The target is a bacterial antibiotic biosynthesis monooxygenase, possibly a single domain of it. Its binding site combines a helical surface with neighboring strands and loops.

Target sequence: MAVTYTIVLALKPGRAEAFLSLLTPVIDAMRAEPSFINAVLHRDPADPDRFLLYETWADATELAEVQMHRPYRAAYWQALPDLLREERDIAAWQPLRADFGRATVANR

The starting design is a 77-residue minibinder: MSEGLRALYRFFARYAARRAAEFYEREFERYGLSDDEIAIVVYFLFQLPDGKDFPKMSDEELRRLFERLLRKVRGRR

The predicted pose of the binder on its target:
Amino acid sequence: MAVTYTIVLALKPGRAEAFLSLLTPVIDAMRAEPSFINAVLHRDPADPDRFLLYETWADATELAEVQMHRPYRAAYWQALPDLLREERDIAAWQPLRADFGRATVANR
Amino acid sequence: MSEGLRALYRFFARYAARRAAEFYEREFERYGLSDDEIAIVVYFLFQLPDGKDFPKMSDEELRRLFERLLRKVRGRR
């Protein structure tokens, strides 16, 4: 079954750039995965070290069994505990509809 | 073995924590979790703070963690 995860990440002061440089290659590699649907990364305008990641996958069991073990995630997983100031707030959702217009946000 | 249970066992194999995997399998059966619910629990296990020593966790510790994760899957709100 398809699944969407929303993930709130709150980083220690001044750690946002390190976080983004570790996360970016993971998201870039995820784009090639057949079950990957989308990822949308947001920064909190009131807190430069706080982020919301919205990601949707076609197969929740394949994500858990296969994707979470991908070697390209390893550097990110190893570094992340030292970057976070608190536990991530994570929720699971059933995707019902996804609509993307012509206007885009530039990937970096 | 179901797809959800494969994901569970593969997660705990990283920690050589077969006892924890067997404990979670029994809890999943007891509460009647579907494969998709199991997958969400496994995803949340991946997201836990580093430093969990799964092989040494007592049944009580494993149960408390399971109940927290189950609430995120079923009892949210």

All structures and binding changes described here are computational predictions rather than observations. The binder's helix 1 runs along target residues D59 to H69, while its helix 3 reaches across to the strands bearing target Y5 and I90. Each variant makes replacements in the incumbent, the best binder so far, and is compared with it.

Q: Binder R10 touches target E65 and H69 and hydrogen-bonds to the E65 backbone, I40 touches target Y5 and A92, and F46 meets target M68 and H69. What do R10K, I40P and F46M do together?

A: The variant is predicted to bind far more weakly and has no reliable pose. Proline probably disrupts helix 3, although the other replacements may contribute.

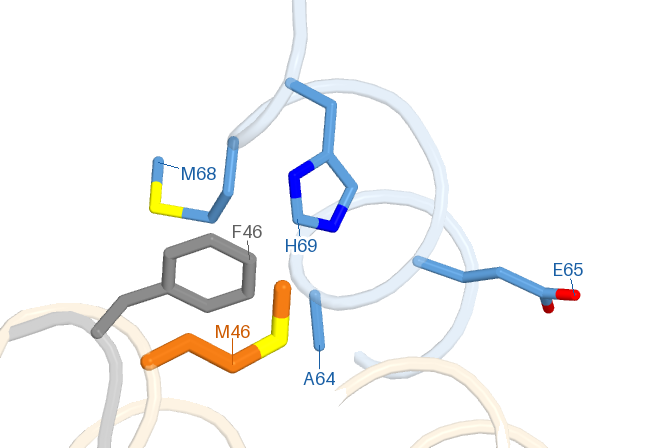
F46M near target A64, E65, M68 and H69, with the old side chain gray, the new one orange and target residues blue. Dashes in these pictures mark polar contacts in a single prediction; the text follows the consensus of the predictions, so the two can differ.

Q: Binder R6 forms a salt bridge with target E65, while loop residue R76 has no lasting target contact. What follows from R6K and R76K?

A: The predicted effect is strongly negative, and the binder's placement becomes uncertain. Charge is preserved, so arginine's reach or hydrogen-bonding geometry may matter, most plausibly at position 6.

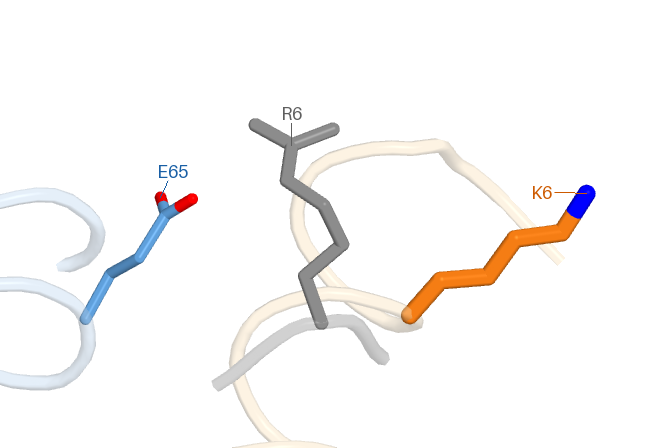
R6K beside target E65.

Q: In helix 3, binder A39 rests against target A60 and T61, and F44 against target I90. How does a variant with A39L and F44Q fare?

A: It is predicted to bind more weakly. In a different pose, L39 touches target M1, while Q44 touches target A91 and A92 and hydrogen-bonds to the A92 backbone. Leucine may be too large for alanine's space, and glutamine gives up a hydrophobic ring.

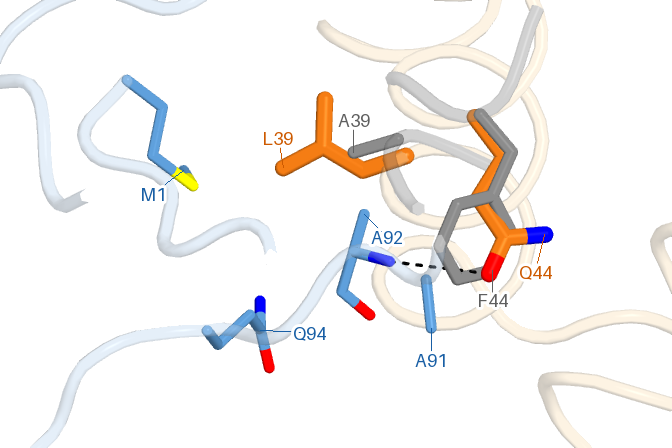
A39L and F44Q near target M1, A91, A92 and Q94, with the old binder laid onto the new pose.

Q: Binder Y43 lies against target Y5, L63 and M68, and F46 against target M68 and H69. What happens with Y43M and F46A?

A: The pair is predicted to impair binding severely, leaving no dependable pose. Removing both aromatic rings probably hollows out the hydrophobic center of the interface.

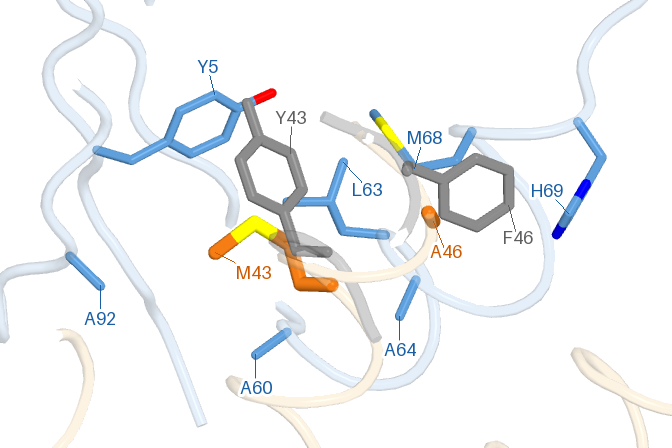
Y43M and F46A among target Y5, L63, M68 and H69.

Q: Binder D50, in a loop, touches target P81. What is the effect of D50G?

A: This replacement is predicted to improve binding, and the variant becomes the incumbent. G50 only grazes P81, but binder Y43 gains contact with target I90, and F44 with target Y5. Shedding the acidic side chain or freeing the backbone may let helix 3 settle against the strands.

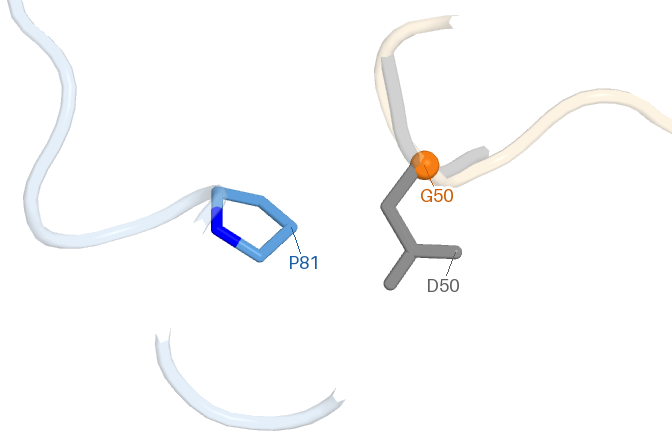
D50G beside target P81.

Q: Binder E3 hydrogen-bonds to target T61 near the like-charged D59, R14 touches target H69, and D36 touches target M1 and hydrogen-bonds to its backbone. What comes of E3R, R14L and D36E?

A: The variant is predicted to bind more tightly, and all three replacements carry forward. R3 forms a salt bridge with target D59 and still touches T61. L14 and E36 keep their predecessors' neighbors, though the T61 and M1 hydrogen bonds go, as does binder Y43's contact with target I90. Turning repulsion into attraction is a plausible reason, but E3R is not tested alone.

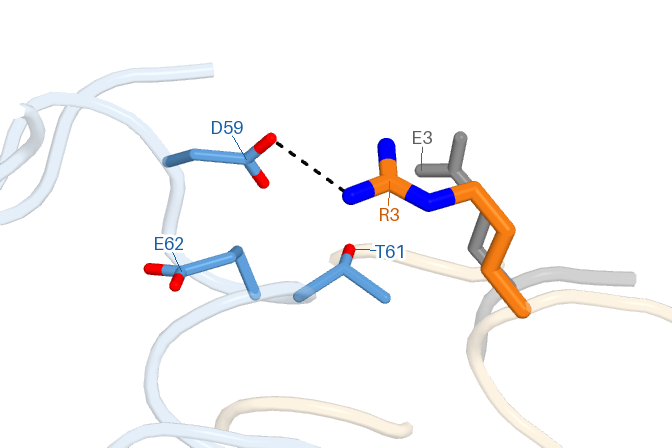
E3R near target D59, T61 and E62.

Q: Binder G75 sits in the terminal loop without a stable target contact. What does G75R do?

A: Predicted binding is essentially unchanged, so the incumbent stays. R75 also finds no lasting partner, which probably explains the indifference.

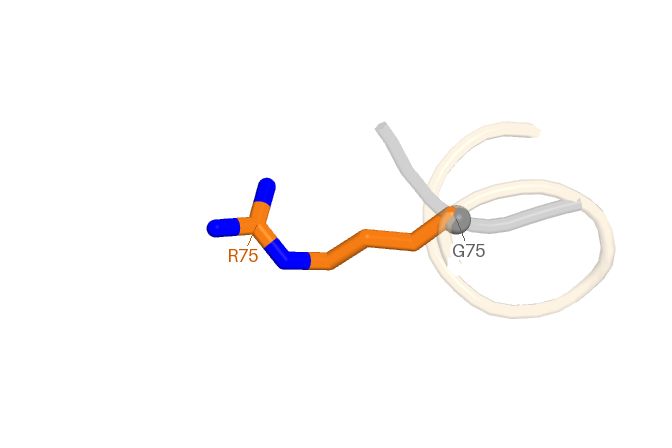
G75R, with no target residue close enough to draw.

Q: Binder V41 belongs to helix 3 but makes no persistent target contact. How does V41F compare?

A: The predicted effect is neutral, and valine stays. F41 does not engage the target either, so its extra hydrophobic surface presumably goes unused.

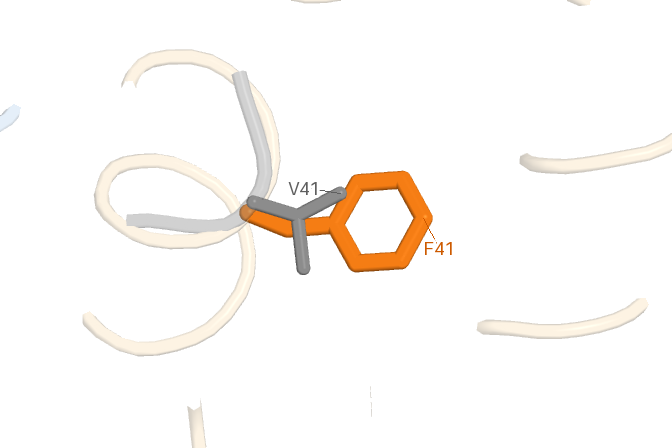
V41F, with no target residue within drawing range.

Q: Binder R10 hydrogen-bonds to the target E65 backbone and touches H69, while F44 meets target Y5 and I90. What about R10Y with F44L?

A: These replacements are predicted to impair binding. Y10 touches E65 without the hydrogen bond, L44 keeps only I90, and binder K72 loses its hydrogen bond to the target I90 backbone. Either the lost polar contacts or leucine's smaller surface could be responsible.

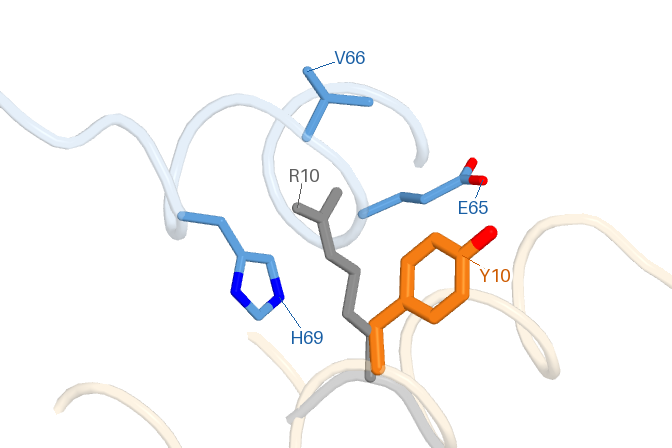
R10Y near target E65, V66 and H69.

Q: Binder A39 sits against target A60 and T61, and G50 brushes target P81. What results from A39V and G50E?

A: The variant is predicted to bind much more weakly. V39 keeps the same neighbors and E50 rests on P81, but binder I40 loses target Y5, and K72 loses its hydrogen bond to target I90. Branched valine may lift helix 3, or glutamate may undo the benefit of glycine.

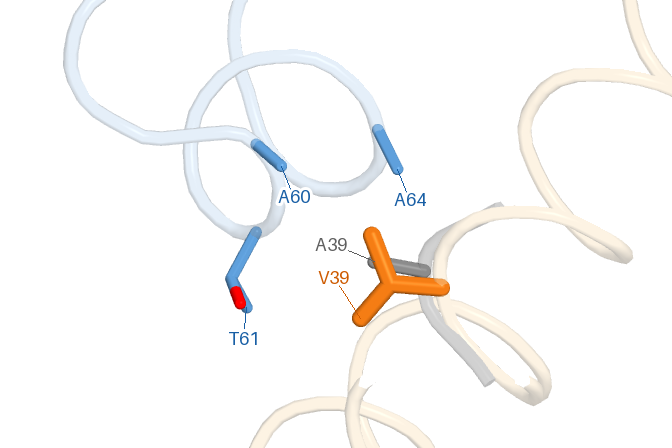
A39V beside target A60, T61 and A64.

Q: Binder R3 pairs with target D59 and touches T61, and A39 contacts target A60 and T61. How do R3D and A39E affect the design?

A: The predicted effect is sharply negative, and no trustworthy pose emerges. Both replacements bring negative charge toward an acidic stretch of the target, and glutamate may also crowd the space around position 39.

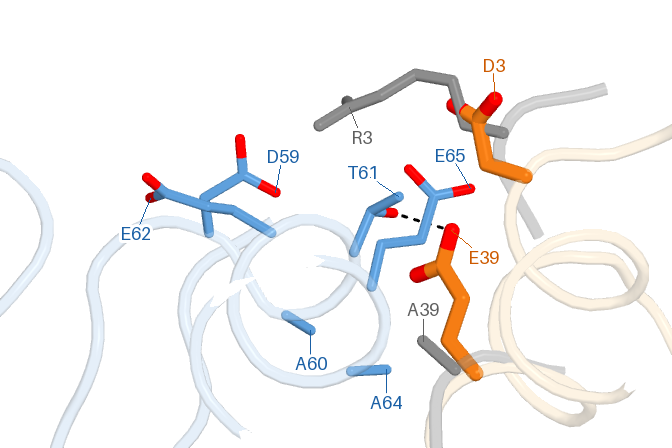
A39E and R3D near target D59, A60, T61, E62 and E65.

Q: Binder R3 bridges to target D59, V42 touches target A64, and Y43 contacts target Y5, L63 and M68. What do R3H, V42W and Y43Q bring?

A: Together they are predicted to impair binding greatly, and the binder cannot be placed with confidence. A lost charge pair, an oversized tryptophan and a missing tyrosine ring are all possible causes.

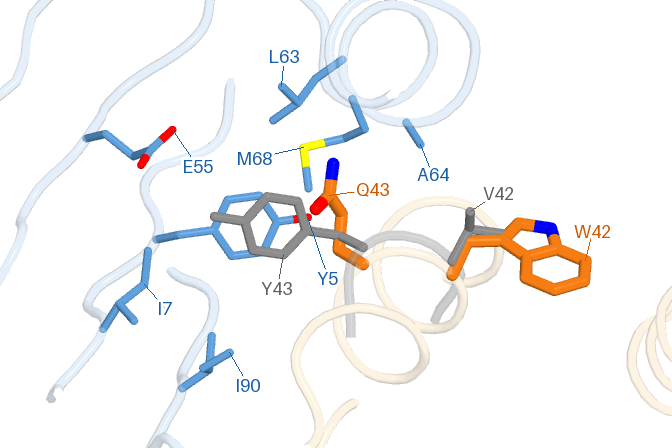
Y43Q and V42W near target Y5, L63, A64 and M68, with the variant laid onto the earlier design's pose.

Q: Along helix 3, binder E36 touches target M1, F44 meets target Y5 and I90, and L48 just reaches target R88. What is the outcome of E36Q, F44L and L48Q?

A: This variant is predicted to bind far more weakly, with no well-defined pose. F44L again appears in a setback, though never alone. Making position 48 polar may further erode the helix's hydrophobic packing.

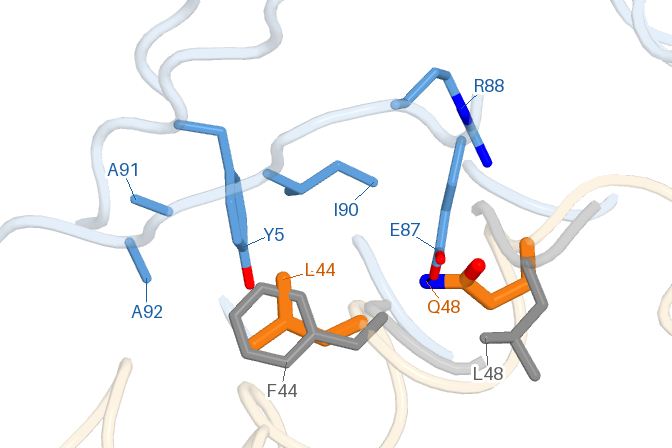
L48Q and F44L near target Y5, E87, R88 and I90.

Q: Binder P49, at the end of helix 3, touches target E87, while G75 has no regular partner. What happens when P49G accompanies G75R?

A: The predicted effect is positive, and both enter the incumbent. G49 loses steady target contact, and R75 skims target A91, A92 and W93. Binder L48 now lies against target E87 and R88, and F44 gains target A91. Binder Q47 loses its packing against target R88, and K72 its hydrogen bond to target I90. Since G75R alone is neutral, P49G probably helps, alone or with R75, perhaps by relaxing the helix end.

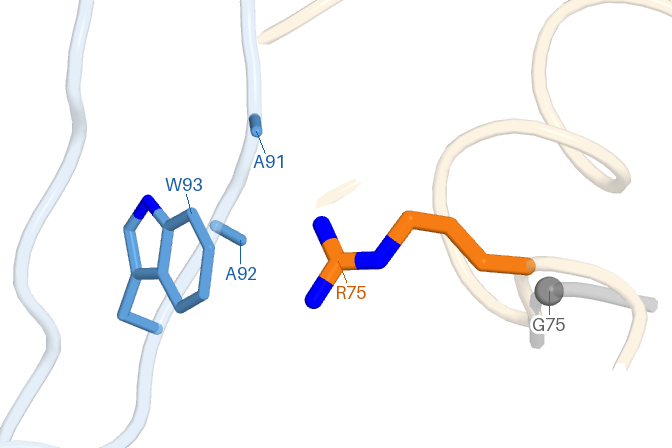
G75R near target A91, A92 and W93.

Q: Binder A16 and P55 lie in loops, neither in sustained contact with the target. What do A16G and P55A change?

A: The variant is predicted to bind more tightly and becomes the incumbent. Neither new residue engages the target, so the contacts do not explain the gain.

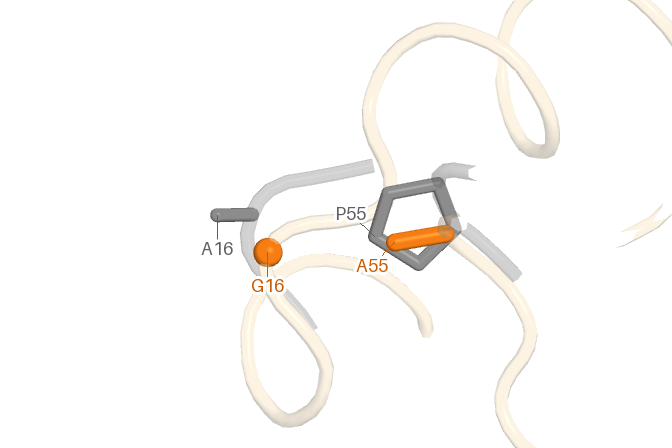
A16G and P55A, with no target residue near enough to show.

Q: Binder A7 touches target A64 and E65, R10 touches target H69 and hydrogen-bonds to the E65 backbone, and Q47 touches target W77 and I90 and hydrogen-bonds to R88. How do A7G, R10M and Q47Y fare?

A: They are predicted to impair binding. Y47 reaches target I7, L9, Y76, W77, L80 and I90 and hydrogen-bonds to Y76, but keeps only the backbone bond to R88. Binder Y43 gains target I7 and I90, and R3 hydrogen-bonds to target T61. However, G7 scarcely meets its old neighbors, M10 lacks the E65 hydrogen bond, and binder L48 loses target E87. These losses, perhaps with glycine destabilizing helix 1, seem to outweigh the added contacts.

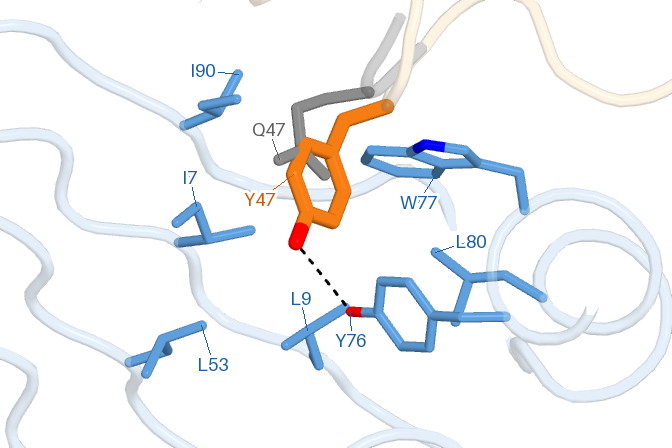
Q47Y among target I7, L9, Y76, W77, L80 and I90.

Q: Binder R68, on helix 4, forms a salt bridge with target E87. What does R68I do?

A: The predicted effect is negative, so arginine stays. I68 has no stable target contact, suggesting that the salt bridge contributes.

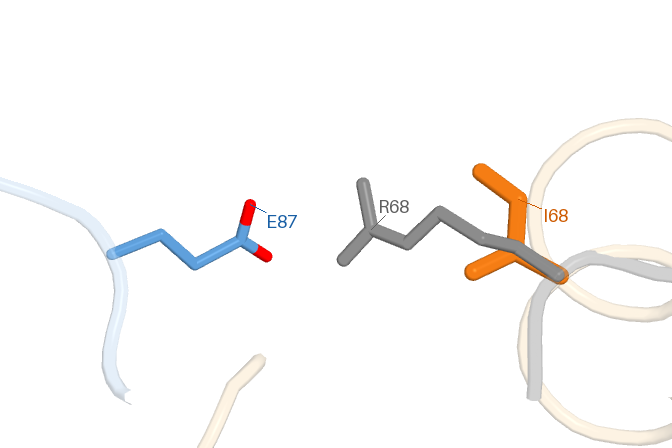
R68I beside target E87.

The best design carries E3R, R14L, A16G, D36E, P49G, D50G, P55A and G75R. It is predicted to bind far more tightly than the starting design, with a confidently modelled interface.

Final sequence: MSRGLRALYRFFALYGARRAAEFYEREFERYGLSDEEIAIVVYFLFQLGGGKDFAKMSDEELRRLFERLLRKVRRRR

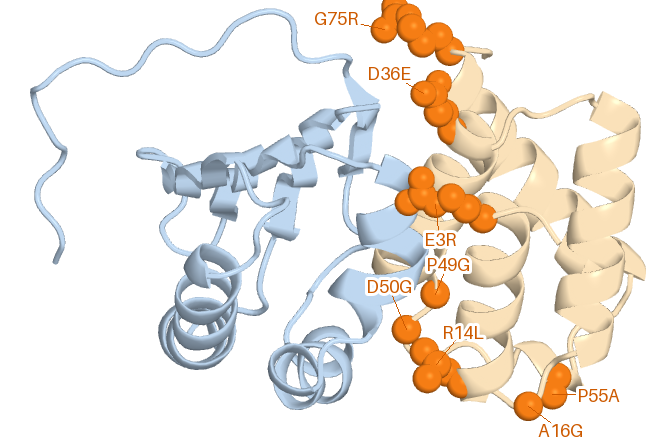
The whole final complex, with the target pale blue, the binder pale orange and side chains that differ from the start as orange spheres.

The predictions favor a hydrophobic, aromatic face on binder helix 3. I40 and F44 cover the target strands around Y5, Y43 meets target Y5, L63 and M68 and hydrogen-bonds to E55, and F46 lies against target M68, H69 and W77. Binder Q47 supplies hydrogen bonds to target R88, with L48 nestled alongside. Alanine at 39 and valine at 42 appear to suit the close approach to the target helix, while glycine is favored at 50 and probably at 49.

Around this core, the predictions favor binder arginines facing target acids: R3 with D59, R6 with E65, and R68 with E87, plus R10 at the E65 backbone. They disfavor losing the R68 salt bridge. On the less certain evidence of combined replacements, they also disfavor an acid at binder position 3, substitutes for R6 or R10, larger side chains at 39 or 42, proline at 40, and removal of the rings at 43, 44 and 46.